The target is biphenyl 2,3-dioxygenase from Planctomycetota, possibly a single domain of it: MSDFLAAAKVADVPEGGKLCLEVDDRFVVIVHLDGQYYCVDDVCTHDGGPLGDGELDEGCLVCPRHGAKFDVRTGEAAEMPATEPTARHEVKVEGDEILVKLADD

The starting antibody Fv, numbered sequentially along each chain, is: VH: EVQLVQSGAEVKKPGSSVKVSCKASGGYFIRYYISWVRQAPGQGLEWMGGYIPYYGITNYAQKFQGRVTITADESTSTAYMELSSLRSEDTAVYYCARHHQKRTSPDDYTFKYIRYWGQGTLVTVSS VL: DIQMTQSPSSLSASVGDRVTITCRASQSISDDLNWYQQKPGKAPKLLIYDADSLYSGVPSRFSGSGSGTDFTLTISSLQPEDFATYYCQQDESLPLTFGQGTKLEIK

A model of the two together, with the target as the first chain:
């Protein structure tokens, strides 16, 4: 019943890169890591700020304000001060398109 | 769903200023790129500029540079467009608009198609 | 600034007709072109984004094509509710610019 929505082109997210965007009114970040694509909410659950502004460090996005880390593969908080996960969305590639299926809240 | 609700119609004299408001609902207001587009009677659409409060990113079309000021009030989730030194040619419907947007960094934004439009505010400039 | 030129400026057509509206950019805009529909007294609404992507909820009789400088909006079988003014708009670079519009009238 949930739909995969066209989100981005593969070319826009090179290996090691990320892209922050909206998918159906939701702020998300797509990360290309080790040949795989991941998508999490572009929200740091510690302070509500844009998580996608953070650096990618060994599979975690590091919130630039307080250093909270979130694993892009799961959305789980990996380092304090964050204790709550950010949402993780399903991703697939069809041809040159990256498609995202938004998680239920 | 995001909704954009604008202030009511205004009648202004040449040389004065007008300030149109646009109240947004249903999201993280300070992260939105909200732009302003006007349409003179019987004419096409003309982009004036836009603003993201969170990053302080402001863009003005050159035609309006120096006369237009786009601001926001985070506490009320309201964007404003002020146009000064009004002329009869400024008679138009003014729309606020929220764009689909992408970024790779705070300094590398792409402002895409307009997803949501306000209902429009008629500003009439006459003697 | 990137200038957007639409043609025709107006046309008359009958219900059931296939309608084609064109848009030309003064320089390459890749596929960064959007199409909007506007009915009298209403705000515009999005039909097509990125040249050929159909926006959610828009009837499949609408389609877009083109890249670079030449773009086309097609309505495969005109319906009574399609009488409106149509605008193309580029989002390749600021300032964002619109075509002059194409007014579609019932014959």
């Amino acid at each position: 019943m949930s739909d995969f929505l066209a989100a981005a082109k593969v070319a826009d997210v090179p290996e090691g890169g990320k892209l922050c965007l909206e998918v159906d009114d939701r702020f998300v970040v797509i990360v290309h890591l080790d040949g795989q694509y991941y998508c999490v909410d572009d929200v740091c659950t510690h302070d509500g700020g844009p998580l996608g502004d953070g650096e990618l460090d060994e599979g975690c996005l590091v919130c630039p304000r307080h250093g909270a880390k979130f694993d892009v593969r799961t959305g789980e908080a990996a380092e304090m001060p964050a204790t709550e996960p950010t949402a993780r969305h399903e991703v697939k590639v069809e041809g040159d398109e990256i498609l995202v299926k938004l998680a239920d809240d | 769903e995001v909704q954009l609700v604008q202030s009511g119609a205004e009648v202004k004299k040449p040389g004065s200023s007008v300030k149109v408001s646009c109240k947004a609902s249903g999201g993280y207001f300070i992260r939105y790129y909200i732009s302003w587009v006007r349409q003179a009677p019987g004419q096409g659409l003309e982009w004036m500029g836009g603003y993201i409060p969170y990053y302080g990113i402001t863009n003005y079309a050159q035609k309006f540079q120096g006369r237009v000021t786009i601001t926001a009030d985070e506490s009320t989730s309201t964007a404003y467009m002020e146009l000064s030194s009004l002329r009869s040619e400024d008679t138009a419907v003014y729309y606020c608009a929220r764009h689909h947007q992408k970024r790779t960094s705070p300094d590398d934004y792409t402002f895409k198609y307009i997803r949501y439009w306000g209902q429009g505010t008629l500003v009439t400039v006459s003697s | 600034d990137i200038q957007m030129t639409q043609s025709p400026s107006s046309l008359s057509a009958s219900v059931g007709d296939r309608v084609t509206i064109t848009c030309r950019a003064s320089q390459s805009i890749s596929d960064d072109l959007n199409w909007y529909q506007q009915k009298p007294g209403k705000a515009p609404k999005l039909l097509i984004y990125d040249a050929d992507s159909l926006y959610s909820g828009v009837p499949s009789r609408f389609s877009g094509s083109g890249s670079g400088t030449d773009f086309t909006l097609t309505i495969s079988s005109l319906q009574p509710e399609d009488f409106a003014t149509y605008y193309c708009q580029q989002d390749e670079s600021l300032p964002l610019t619109f075509g002059q519009g194409t007014k579609l009238e019932i014959k």

Every structure and binding outcome described here is predicted by computer, and none is measured.

What's the binding verdict on VH Y55R with R98Y? In the starting design, our template for now, Y55 hydrogen-bonds to target D53, and R98 forms salt bridges with target E22 and D25.

Prediction: Unfavorable, with weaker binding. R55 makes a salt bridge to target D53, but Y98 reaches only E22, and VH Y32 loses target F27. Removing a positive charge from between two acids may cost more than the new bridge returns.

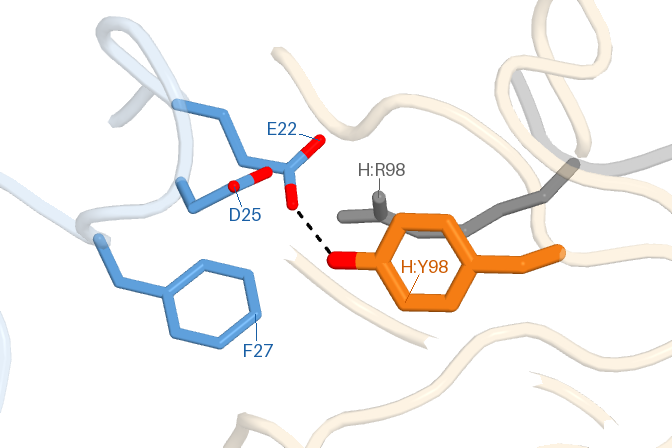
VH R98Y near target E22, D25 and F27, with the old side chain gray, the new one orange and target residues blue. In every panel, a dashed line is a polar contact in that particular model; some don't hold up in repeat predictions, and the text doesn't count them.

VH R31S, R115N and Y116M: good idea or bad idea? R31 lies against target F27 and P50 and pairs with D42. R115 bridges target D24 and D25, and Y116 hydrogen-bonds to D25.

Prediction: Bad idea; binding drops sharply. S31 keeps only target F27, N115 hydrogen-bonds to E22, and M116 has no lasting partner. Several salt bridges and some nonpolar contact vanish together, so the blame cannot be divided.

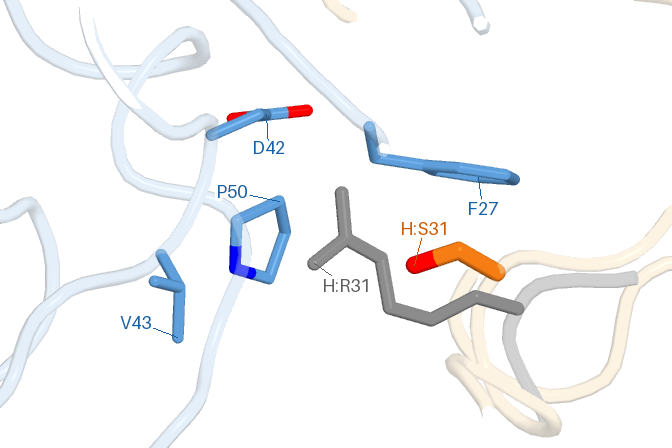
VH R31S beside target F27, D42, V43 and P50.

Are VH Y55D and K102E, with VL D52S, expected to increase affinity? Y55 rests on target D53, K102 touches target L21, and VL D52 makes no steady contact.

Prediction: No; a decrease is expected. E102 touches target L19 and L21, and VL S52 stays unengaged. D55 loses target D53 and only grazes R65. An acid plausibly makes a poor partner for another acid, though this variant does not isolate that effect.

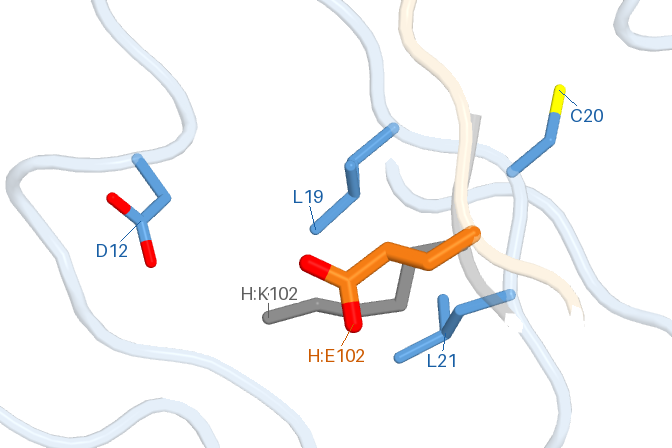
VH K102E with target D12, L19, C20 and L21.

How does binding fare with VH Y55H, R98N and R103K? We know the partners of Y55 and R98. R103, in CDR-H3, makes a backbone-to-backbone hydrogen bond with target C20 and salt bridges with D42 and D53.

Prediction: Unfavorably, with much weaker binding. H55 merely brushes the target, and N98 disengages. K103 holds target C20 and D53 but misses D42, perhaps because lysine's compact amine spans two acids less readily than arginine's broad guanidinium group.

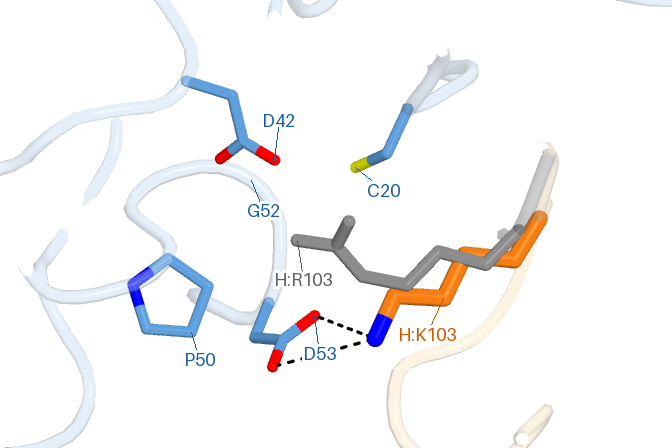
VH R103K among target C20, D42, P50, G52 and D53.

Is VH Q101Y a good idea for binding? This CDR-H3 glutamine hydrogen-bonds to target E22 through its backbone.

Prediction: Good idea; affinity rises. Y101 keeps that bond and adds contact with target F27, while VH Y28 gains target V43 and VH P106 leaves D53. A large ring probably helps cover the exposed phenylalanine. This variant becomes the template.

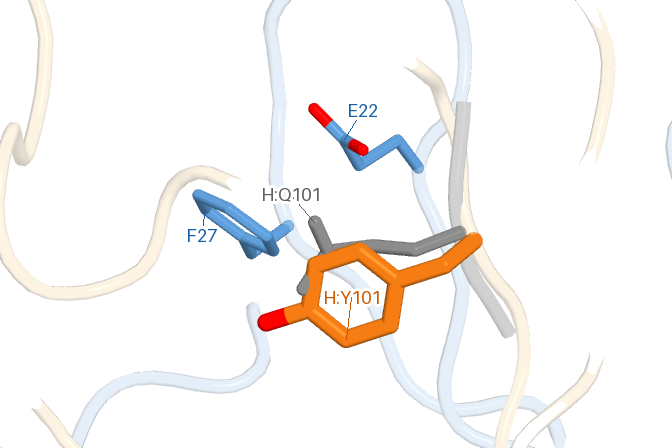
VH Q101Y next to target E22 and F27.

Should we expect higher affinity from VH Y101N? The tyrosine has its backbone bonded to target E22 and lies against F27.

Prediction: No; a large decrease is expected. N101 retains both contacts, and VH P106 regains target D53, so the contacts alone do not explain the loss. A small polar amide may simply bury F27 less well than a ring does.

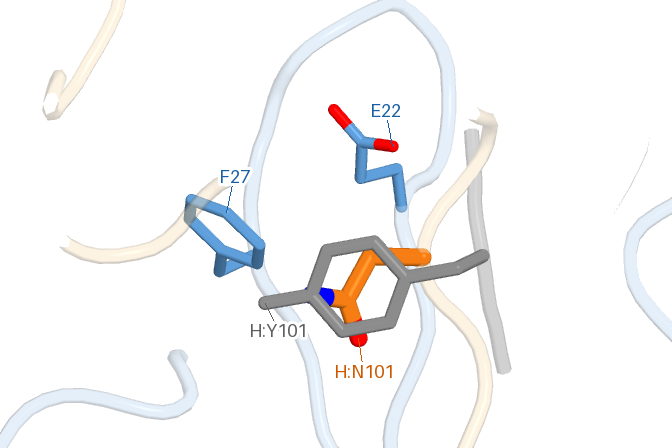
VH Y101N next to target E22 and F27.

What's the verdict on VH R98I, H99Y and T104D? In this template, R98 pairs with target E22, H99 skims E22, and T104 skims target K18 and L19.

Prediction: Unfavorable, with far weaker binding. The variant cannot be placed on the target with confidence, so its contacts are unknown. Removing a positive charge and adding a negative one could both hurt on this acidic surface.

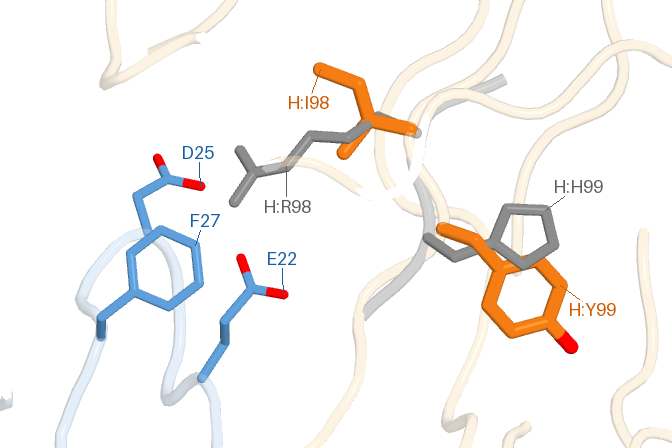
VH R98I and H99Y, overlaid on the template's pose, with target E22, D25 and F27.

VH K102D: good or bad for binding? The lysine now lies along target L19 and L21.

Prediction: Bad; binding falls steeply. D102 keeps only target L21, and neighboring VH R103 no longer nestles against target C20, although VH R31 and Y54 gain contacts. Aspartate likely offers the leucines too little hydrocarbon and holds its charge too close to the backbone.

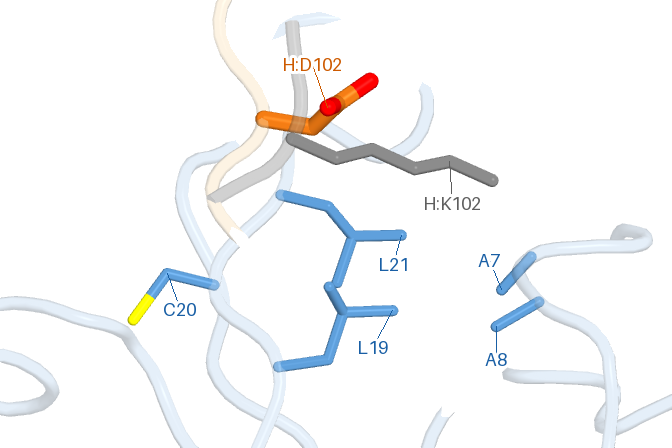
VH K102D with target A7, A8, L19, C20 and L21.

Is VH Y101L expected to raise affinity? Again, the tyrosine touches target F27 and bonds to E22 through its backbone.

Prediction: No; a decrease is expected. L101 loses both interactions and only grazes target C20, L21 and E22. Hydrophobicity alone seems insufficient: tyrosine outperforms glutamine, asparagine and leucine here, suggesting that its reach and flat shape matter.

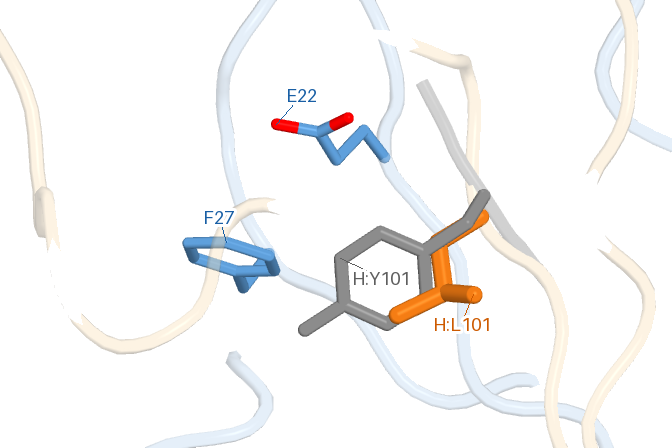
VH Y101L next to target E22 and F27.

Where does binding go with VH K102E and VL L96Y? K102 contacts target L19 and L21, while VL L96 has no regular partner on the target.

Prediction: Unfavorable; it becomes much weaker. E102 makes only glancing contact with target C20 and L21, and VL Y96 remains uninvolved. Losing the leucines may matter, or the VL mutation may act indirectly; the two effects are not separated.

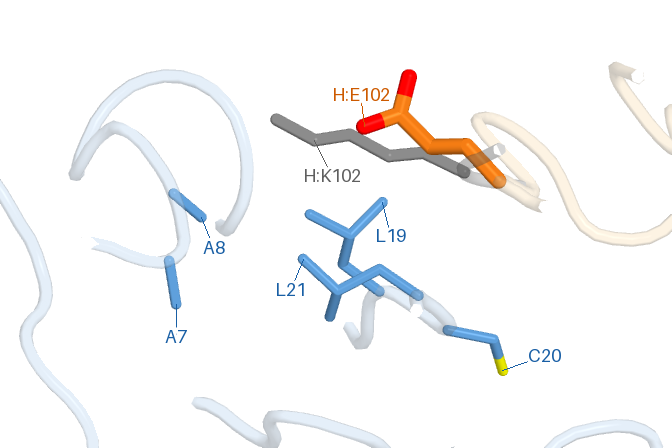
VH K102E with target A7, A8, L19, C20 and L21.

Would VH R31K with H100R be a good idea? R31 touches target F27 and P50 and binds both the side chain and backbone of D42. H100 lies against target E22 and hydrogen-bonds to the D24 backbone.

Prediction: Bad idea; binding drops a long way. K31 keeps target F27 and the D42 salt bridge but loses P50 and the backbone bond. R100 bonds to the backbones of target A7 and E22, and VH Y55 loses its hydrogen bond to D53. Extra positive charge, it seems, is no guarantee of a better fit.

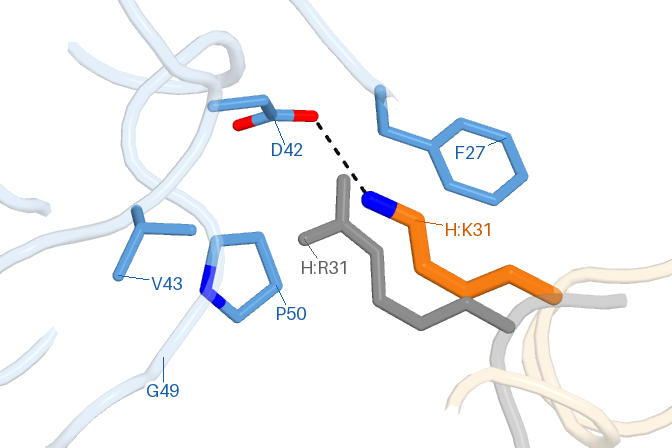
VH R31K beside target F27, D42, V43, G49 and P50.

Are VH K102E and R115K expected to increase affinity? K102 sits on target L19 and L21, and R115 forms salt bridges with target D24 and D25.

Prediction: Yes, an increase is expected. K115 bridges target E22 and D25, VH Y54 gains a hydrogen bond to target R65, and VH T104 gains one to K18. E102 touches target L19 but sits near the like-charged D12. Since K102E also appears in losing variants, lysine's fit among the acids is a tempting explanation, but neither mutation is tested alone. Both enter the template.

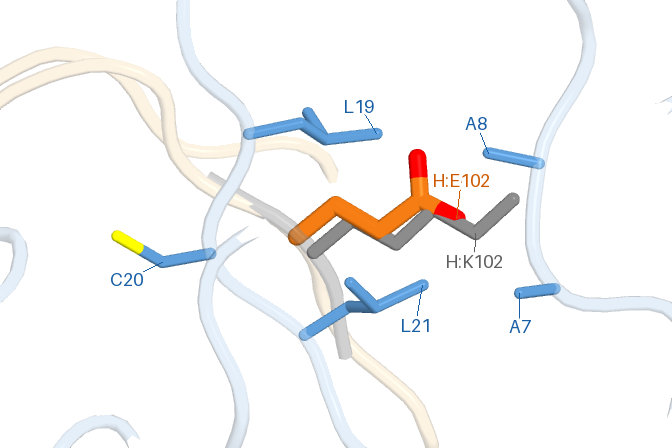
VH K102E with target A7, A8, L19, C20 and L21.

What's the binding verdict on VH Y54F, R98T and P106E? Y54 touches target P50 and hydrogen-bonds to R65, R98 bridges target E22 and D25, and P106 rests against target D53.

Prediction: Unfavorable, with much weaker binding. No reliable bound arrangement emerges. The mutations remove a hydrogen-bonding hydroxyl, delete a positive charge and put an acid where it could face target D53; any of these might contribute.

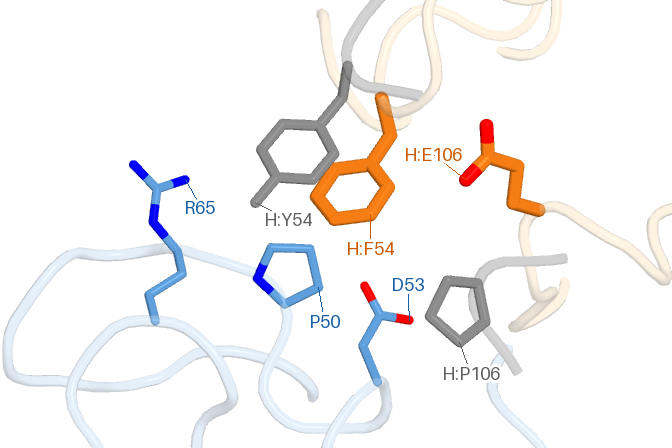
VH Y54F and P106E, overlaid on the template's pose, with target P50, D53 and R65.

VH R31M, H100V and T110R: good idea or bad? R31 still holds target F27, P50 and D42, H100 touches target L21 and E22, and T110 has no steady contact.

Prediction: Good idea; affinity rises. M31 gives up target D42 but keeps both F27 and P50, which serine and lysine do not. V100 stays against target E22, R110 forms a new salt bridge with D12, and VH Y28 hydrogen-bonds to the backbones of G48 and G49. Preserved nonpolar contact plus a new charge pair may explain the gain. All three mutations join the template.

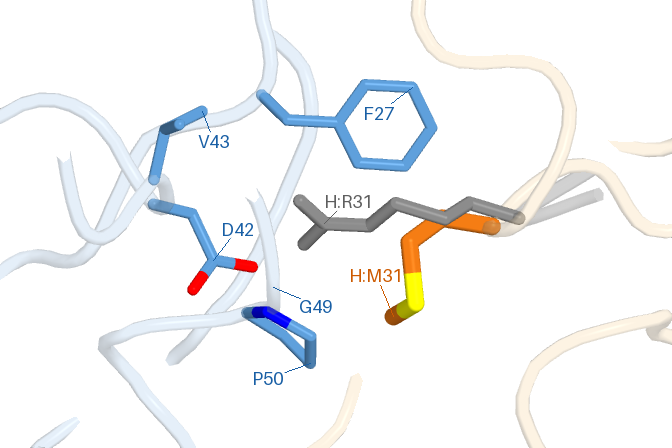
VH R31M beside target F27, D42, V43, G49 and P50.

Is a gain in affinity expected from VH E102I? The glutamate currently lies against target L19 and L21.

Prediction: No; essentially no change is expected. I102 touches the same leucines. This position seems to need some hydrocarbon bulk more than a particular charge, which also fits aspartate's poor showing. The template keeps E102.

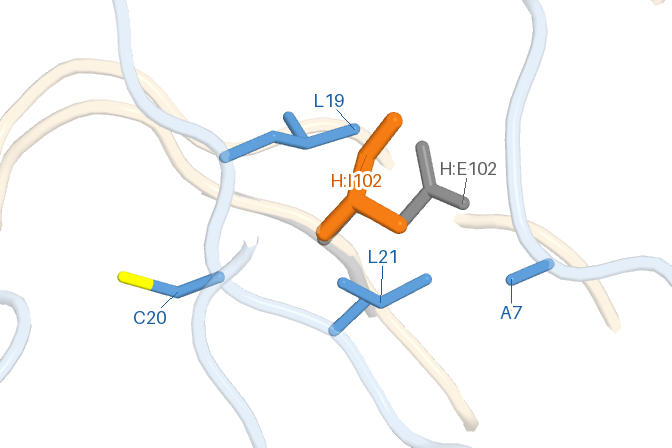
VH E102I with target A7, L19, C20 and L21.

And the verdict on VH Y28T with T104V? Y28 touches target F27 and V43 and hydrogen-bonds to the G48 and G49 backbones. T104 only brushes target K18 and L19.

Prediction: Indifferent, with no real change. T28 keeps just target F27, while V104 makes a backbone hydrogen bond to K18. Either the tyrosine's extra contacts are worth little or the mutations offset each other. The template stands.

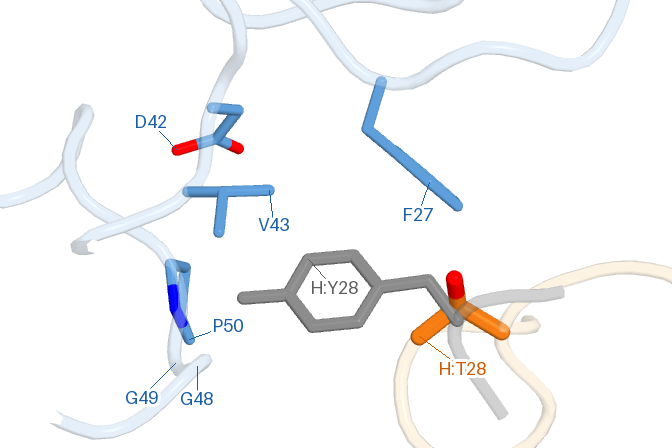
VH Y28T near target F27, D42, V43, G48, G49 and P50.

The best design overall carries VH R31M, H100V, Q101Y, K102E, T110R and R115K. It has a confidently modelled interface and is predicted to bind far better than the starting design: VH: EVQLVQSGAEVKKPGSSVKVSCKASGGYFIMYYISWVRQAPGQGLEWMGGYIPYYGITNYAQKFQGRVTITADESTSTAYMELSSLRSEDTAVYYCARHVYERTSPDDYRFKYIKYWGQGTLVTVSS VL: DIQMTQSPSSLSASVGDRVTITCRASQSISDDLNWYQQKPGKAPKLLIYDADSLYSGVPSRFSGSGSGTDFTLTISSLQPEDFATYYCQQDESLPLTFGQGTKLEIK

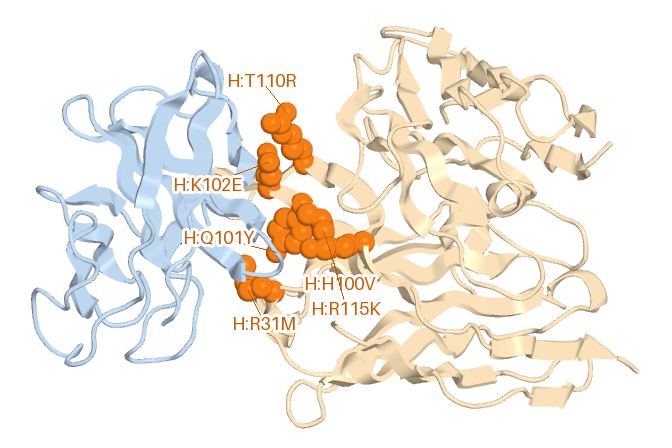
The final complex, with the target pale blue, the binder pale orange and side chains that differ from the start as orange spheres.

So what does this target want? The predictions favor well-placed positive charges against its acids, all supplied by VH: R98 at target E22 and D25, R103 at D42 and D53, K115 at D25, and R110 at D12. R103 also ties the binder's backbone to target C20. Every variant that replaces R98 fares worse, though always in company with other mutations.

Around these charges, the predictions favor aromatic and nonpolar cover. VH Y28, M31 and Y32 gather at target F27, M31 and Y54 cover P50, and Y55 and Y116 hydrogen-bond to target D53 and D25. Tyrosine at VH 101 is the clearest single gain, although its contacts are not prominent in the final model. At VH 102, glutamate and isoleucine serve about equally against target L19 and L21.

The predictions argue against asparagine or leucine at VH 101 and aspartate at VH 102. Less certainly, they discourage replacing VH Y55, putting a residue at VH 31 that loses target P50, or stripping positive charge from the positions facing target E22 and D25.